# Mutating a nanobody against HPr

The target was the bacterial phosphocarrier protein HPr, which relays a phosphoryl group during sugar uptake.

Target sequence: MRRCEVVIRKAVGLHARPAADFVRKAERFKSKVRLAKDGVWVNGKSILSILTLAAENGSVVVLEVKGEDEKEAFEALKAKLEDDT

Starting nanobody: QWQLVESGGGLVQAGGSLRLSCTASGRTQLVIADGWYRQTAGNEREWVAFIFRNPPDRYADSVKGRFTISRDNAKNTVYLQMNSLKPEDTAVYYCARAVGYRGEGEVFEYWGQGTPVTVSS

The predicted pose of the binder on its target:
């Protein structure tokens, strides 16, 4: 299992488009993906659930990845969250 | 724990309208969000419209101005009003509900079985 904190630097936050892009990438991996903010955990492969976090620019989000391909998945998804676009 | 049942799908001519309903049954203390997704044959389920406890509601670019999501809490029902329908709107439409607990915990998602919509030219 791999886990880290990421500060969201996207100007619009983890809005519908960045969330959809994240989910599209996450769905390529077999690993289980979770995101968290303020102690609330959501399925990282669900756009609706991610949006319930209401993660804005500057929010700290926890990324958790567990599975056979967790190393590759974690690196790719962490980079996706850190992307400021 | 939750069951979601969609209704209102069917065959409609391009330019027409349909209203989809999603009636939920079950008991959860905190409903966080509801939404509609759609899926065409061949694959990717795409989001359509989401409604949260607090505005604003969210719409995919492809449906903005044509579709409206709404909720009737007394009936535990979420609606999708679809106007100015195009053949590209042909899909199976699924409702989803996100539920959780106040404060900390995990958000859970529930899905309906889907209602097919066909828009003919």
């Amino acid at each position: 299992m791999r886990r880290c904190e990421v500060v969201i630097r996207k100007a619009v936050g983890l809005h519908a488009r960045p969330a959809a892009d994240f989910v599209r990438k996450a769905e390529r991996f077999k690993s289980k993906v979770r995101l968290a903010k303020d102690g609330v955990w959501v399925n990282g492969k669900s756009i609706l659930s991610i949006l319930t976090l209401a993660a804005e620019n500057g929010s700290v989000v926890v990324l958790e990845v567990k599975g056979e391909d967790e190393k590759e998945a974690f690196e790719a998804l962490k980079a996706k969250l850190e992307d400021d676009t | 724990q939750w069951q979601l049942v969609e209704s209102g799908g069917g065959l409609v001519q391009a330019g027409g309208s349909l209203r989809l309903s999603c009636t939920a049954s079950g008991r959860t203390q905190l409903v966080i969000a509801d939404g509609w997704y759609r899926q065409t044959a061949g694959n990717e389920r795409e989001w359509v419209a989401f409604i949260f406890r607090n505005p604003p509601d969210r719409y995919a670019d492809s449906v903005k101005g044509r579709f409206t999501i709404s909720r009737d809490n007394a009936k535990n029902t979420v609606y999708l009003q679809m106007n100015s329908l195009k053949p590209e709107d042909t899909a199976v439409y699924y409702c989803a509900r996100a539920v959780g607990y106040r404060g900390e915990g995990e958000v859970f998602e529930y899905w309906g079985q889907g209602t097919p919509v066909t828009v003919s030219s």

Every structure and binding outcome here was computed, not measured. Residues are numbered sequentially along each chain, without an antibody numbering scheme.

## The site

In the starting model, HPr presented a helical patch formed by I47, L48, L51 and T52. The nanobody covered it with I32 and A33 from CDR1, F50 and F52 from CDR2, A98 from CDR3, and framework residues Y37 and W47. Alongside, CDR3 paired backbone to backbone with the target strand around W41.

Each mutant was built on the best design so far, called the baseline, and compared with it.

## F52K/G105S

Binder F52 rested against target L51 and T52, while binder G105 made backbone hydrogen bonds to target G39 and W41. The F52K/G105S change seemed to hurt predicted binding badly. No reliable complex emerged. Putting a charged lysine against a leucine may have been costly, though the serine could also have contributed.

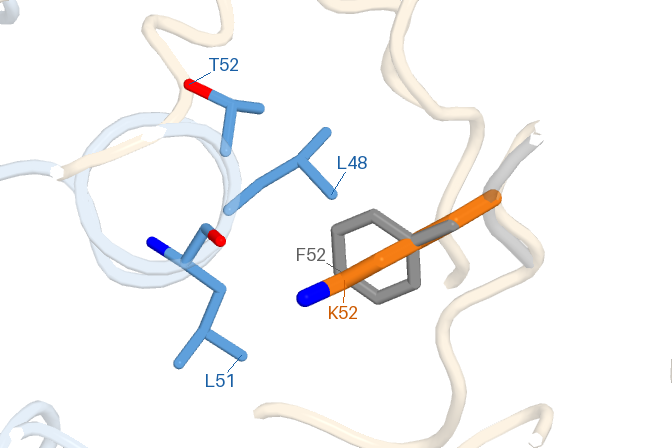
F52K laid onto the baseline pose near target L48, L51 and T52, with the old side chain gray, the new one orange and target residues blue. Here and below, any dashes link polar atoms that lie close in one sampled model; a bond that most other predictions lack is treated as absent in the text.

## R58Y

In CDR2, R58 only grazed target H15. With R58Y, the models suggested, the nanobody might well bind more avidly. The tyrosine settled against target A16 and L51. Either that nonpolar contact or the removal of a positive charge could explain the gain. This mutant became the baseline.

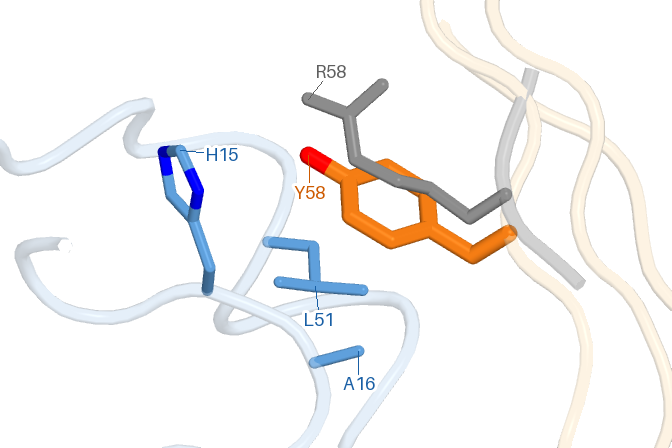
R58Y beside target H15, A16 and L51.

## I32L/Y101N/G105N/F108E

Binder I32 touched target T52, and G105 bonded to the target strand, while Y101 and F108 in CDR3 had no lasting contacts. Versus the baseline, this mutant was predicted to be the stronger binder, and all four mutations were kept.

L32 still touched target T52, N105 retained only the backbone bond to target W41, and Y58 reached target H15. Binder E104 and E106 lost contact with target G39 and W41, respectively. These shifts did not clearly explain the gain.

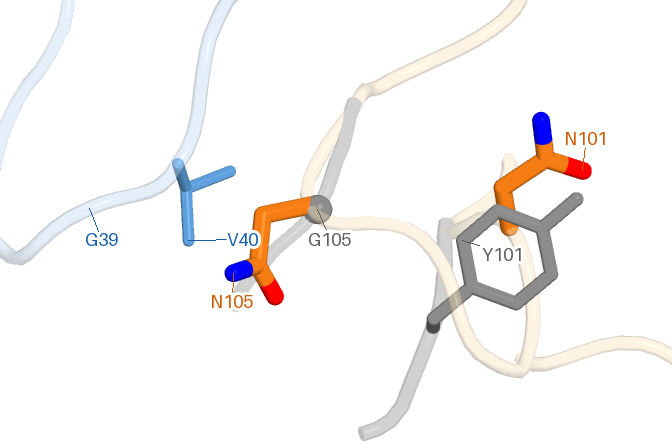
G105N and Y101N with target G39 and V40.

## A33Y/F50L/Y58T/N105Y

Binder A33 touched target L48, F50 covered target I47, L48 and L51, Y58 met target H15 and A16, and N105 bonded to target W41. Grafting these mutations onto the baseline greatly loosened its predicted grip. The mutant had no dependable pose. A tyrosine replacing a small alanine may have crowded target L48, but no single mutation could be blamed.

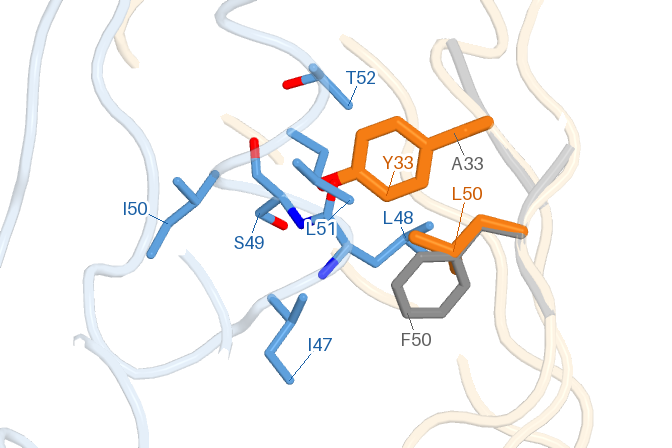
F50L and A33Y laid onto the baseline pose, with target residues I47 through T52.

## V107L

In CDR3, V107 made a backbone bond to target W41 and leaned on target V42. The V107L change seemed to hurt in the models. Leucine kept both contacts and added target T52, and binder E106 regained target W41, so lost contacts were not the explanation. Perhaps beta-branched valine better suited the extended backbone needed for strand pairing.

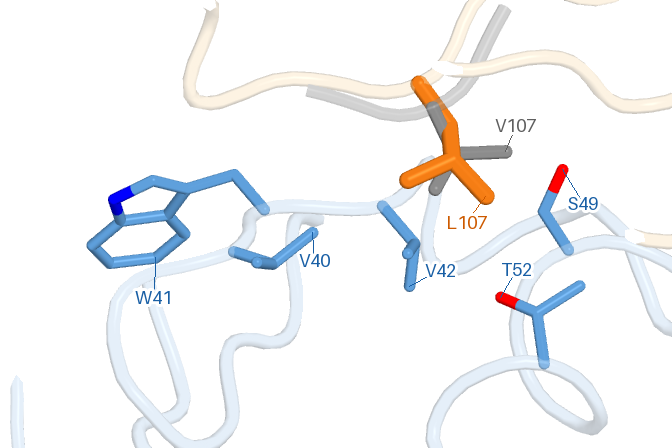
V107L among target V40, W41, V42, S49 and T52.

## G35P/F50Y/F52W/N105V

Binder G35 brushed target L48, F50 and F52 covered the helical patch, and N105 paired with target W41. With these mutations, the nanobody was expected to bind far less avidly. No trustworthy pose was found. Proline may have distorted the binder's backbone, or the larger aromatics may have overfilled the interface.

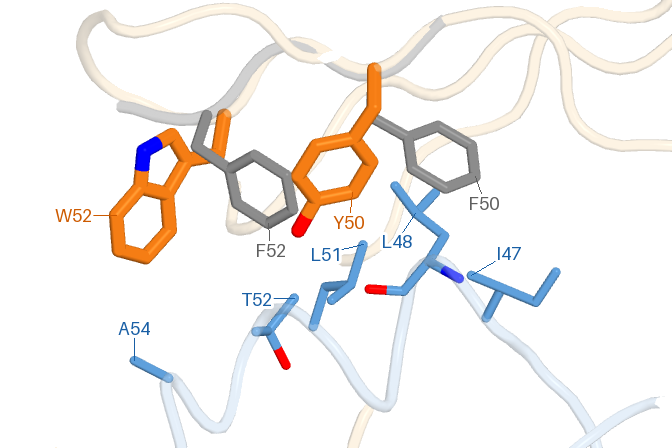
F50Y and F52W laid onto the baseline pose near target I47, L48, L51 and T52.

## F50V/Y58L/R97N/E109D

Binder F50 covered the helical patch, Y58 met target H15 and A16, R97 skimmed target L48, and E109 hydrogen-bonded to target S46 and S49. Against the baseline, this mutant was computed to be much the weaker binder.

V50 reached only L48 on the target, L58 shifted to target L51, and F52 lost target T52. D109 kept both hydrogen bonds. Thinner coverage of the patch was a plausible cause, despite new contacts from binder Y37 and V107.

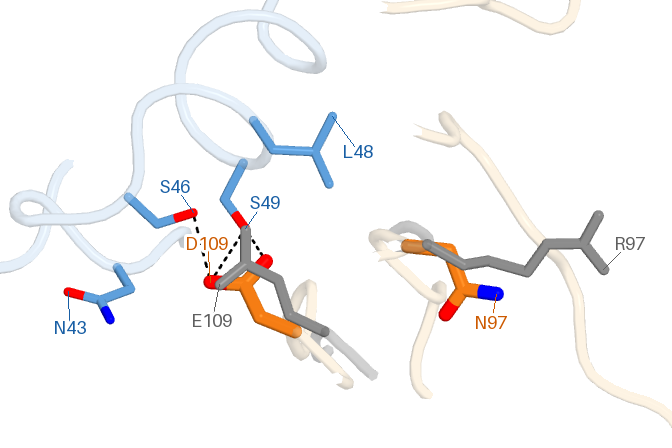
E109D and R97N with target N43, S46, L48 and S49.

## Y58E

Binder Y58 lay against target H15 and A16. Putting Y58E into the baseline left its predicted grip about the same, and tyrosine stayed. Glutamate touched only target A16, and binder F52 lost target T52. The ring thus appeared dispensable, suggesting that R58Y had helped partly by removing arginine.

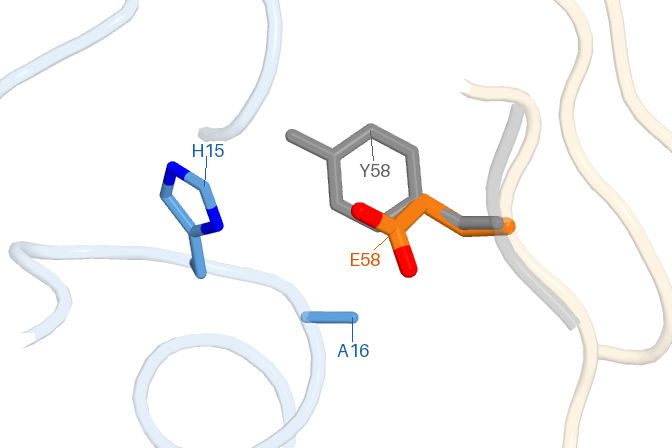
Y58E beside target H15 and A16.

## A33G/R102P

Binder A33 sat against target L48, whereas R102 in CDR3 had no persistent partner. The A33G/R102P change seemed to do little to computed binding and was not kept. Glycine scarcely reached target L48, but binder F52 picked up that contact and E106 met target W41, possibly compensating.

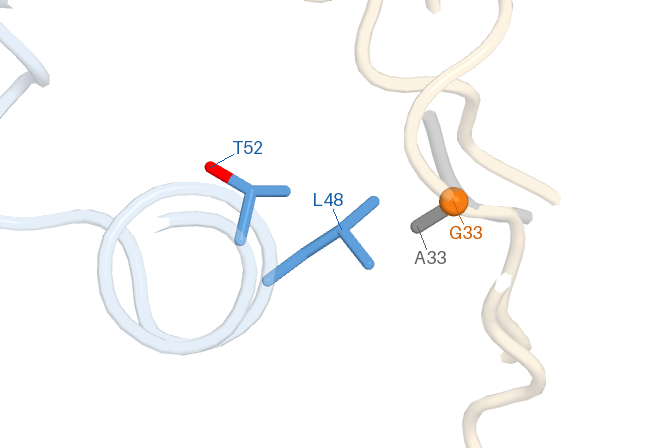
A33G near target L48 and T52.

## F52L/E104T

Binder F52 touched target L51 and T52, while E104 in CDR3 had no regular contact. With F52L/E104T, the nanobody was predicted to bind more avidly, making this the new baseline.

L52 held only target L51, T104 stayed free, and binder E109 kept its hydrogen bonds but sat less snugly against target S49. The contacts offered no clear reason for the gain. Leucine may have fitted better, or shedding a charge at 104 may have helped.

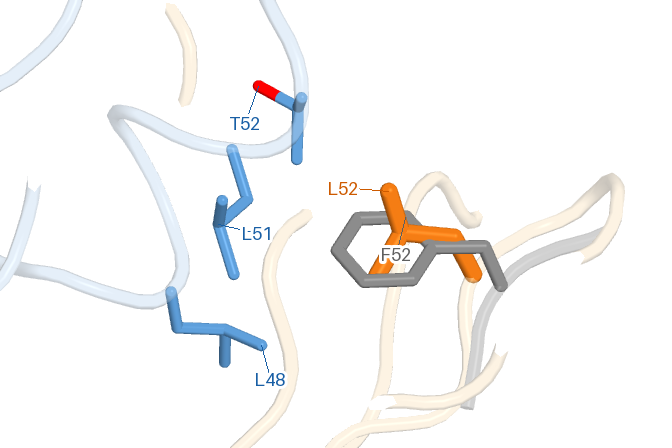
F52L with target L48, L51 and T52.

## T28G

In CDR1, T28 made no sustained contact with HPr. Versus the baseline, T28G was probably an equally good binder in the models. Glycine made no contact either, which likely explained the tie, and threonine stayed.

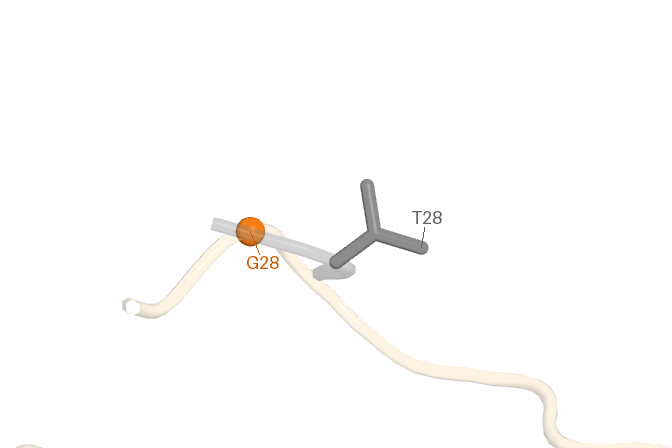
T28G, with no target residue close enough to draw.

## F50M/A98L/N105H/E106W

Binder F50 covered the helical patch, A98 touched target L48, N105 bonded to target W41, and E106 formed a salt bridge with target R34. Adding these mutations sharply loosened the baseline's modeled grip. The mutant could not be placed reliably. Tryptophan cannot form that salt bridge, and leucine may have crowded target L48, but the effects could not be separated.

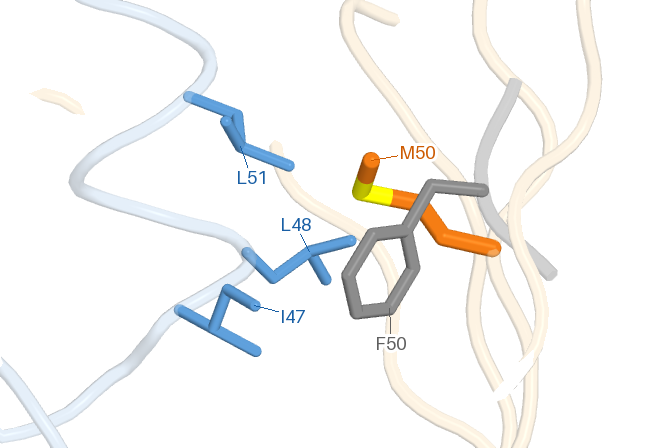
F50M near target I47, L48 and L51.

## G35N/Y58R

Binder G35 lay just within reach of target L48, and Y58 contacted target H15, A16 and L51. The G35N/Y58R change seemed to hurt predicted binding severely, leaving no credible pose. Arginine had already fared worse than tyrosine at 58, and there may have been little room for a side chain at 35.

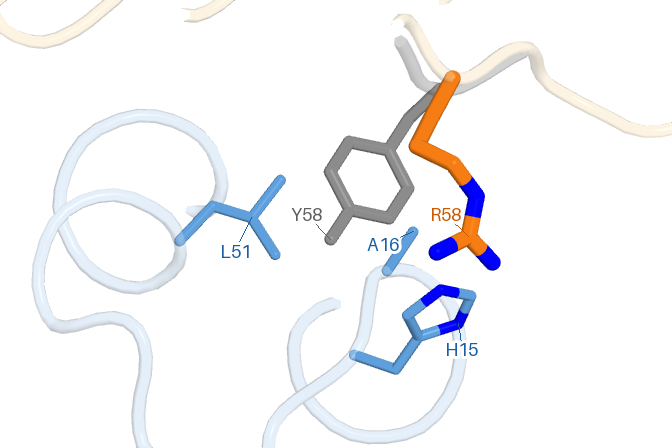
Y58R laid onto the baseline pose beside target H15, A16 and L51.

## F50I/V107S

Binder F50 spanned target I47, L48 and L51, while V107 engaged target W41 and V42. With F50I/V107S, the models indicated, the nanobody might well bind less avidly.

I50 kept the same partners. S107 kept its backbone bond but lost target V42, and binder W47 lost target A16, although E106 gained target W41. Reduced hydrophobic contact was a likely cause.

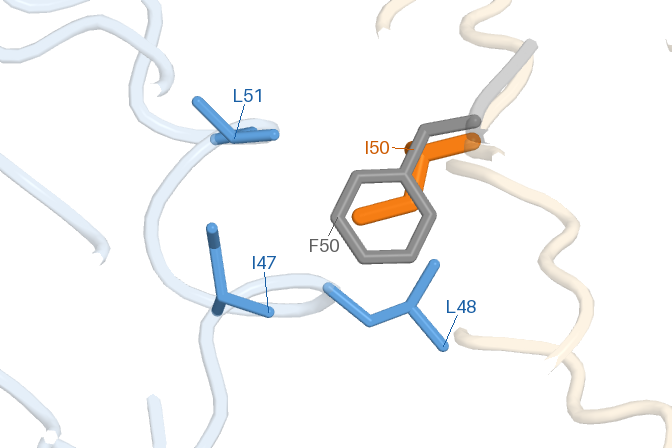
F50I against target I47, L48 and L51.

## D57L/Y58E/N105G/E109D

Binder D57 had no stable contact, Y58 met target H15, A16 and L51, N105 bonded to target W41, and E109 bonded to target S46 and S49. Compared with the baseline, this mutant was predicted to be the weaker binder.

E58 lost target L51, L57 found no partner, and the hydrogen bonds survived. Since Y58E alone had been neutral earlier, the other mutations may have been responsible, perhaps through a floppier backbone at 105 or a shorter reach at 109.

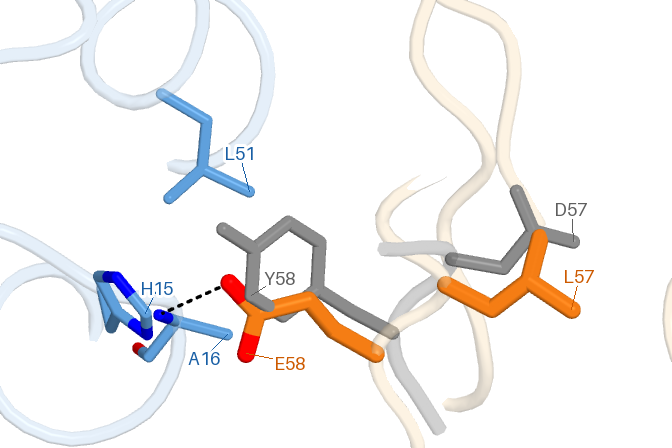
Y58E and D57L with target H15, A16 and L51.

## A96V/G100L

In CDR3, A96 hardly reached target L48, and G100 had no consistent contact. Grafting A96V/G100L onto the baseline improved its predicted grip, and both mutations were kept. V96 now pressed against target L48, and L100 against target V40. Either or both may have helped by burying more hydrophobic surface.

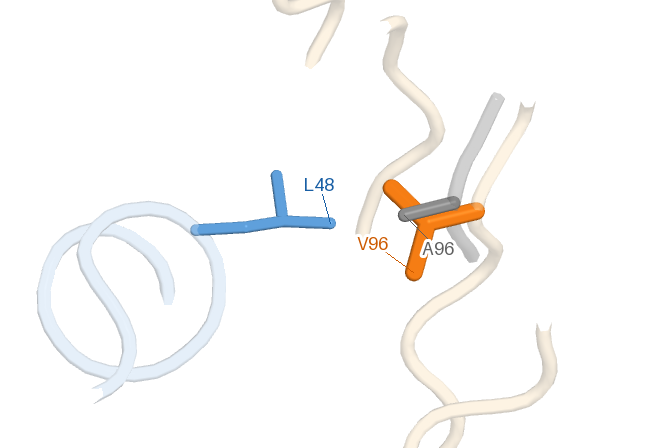
A96V beside target L48.

## The final design

That last mutant was the best overall, carrying I32L/F52L/R58Y/A96V/G100L/Y101N/E104T/G105N/F108E. It was predicted to bind far better than the starting nanobody, with a confidently modeled interface.

Final sequence: QWQLVESGGGLVQAGGSLRLSCTASGRTQLVLADGWYRQTAGNEREWVAFILRNPPDYYADSVKGRFTISRDNAKNTVYLQMNSLKPEDTAVYYCVRAVLNRGTNEVEEYWGQGTPVTVSS

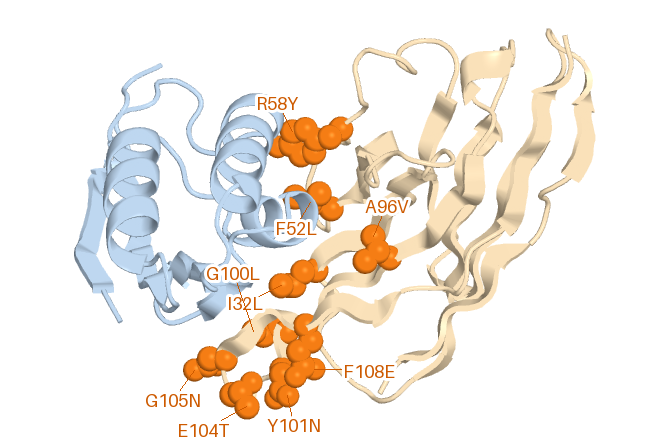
The whole final complex, with the target pale blue, the binder pale orange and side chains that differ from the start as orange spheres.

## What HPr wants from a binder

The predictions favored close hydrophobic coverage of target I47, L48 and L51. Binder F50 spanned all three, flanked by W47 and L52, while the compact A33, V96 and A98 surrounded target L48. Every mutant that replaced F50 or G35 did worse, though always alongside other mutations. At binder position 58, tyrosine beat arginine, and glutamate alone was about as good as tyrosine.

Along the target strand, the models favored backbone bonds from binder positions 105 and 107 to target W41, with valine at 107 against target V42 and leucine at 100 against target V40. Acidic binder residues supplied the polar contacts: D61 with target R17, E106 with target R34, and E109 with target S46 and S49.

The predictions argued most directly against leucine at binder position 107 and arginine at 58. More tentatively, they discouraged bulky residues at 33 and 98, a charge at 52, and a shorter acid at 109.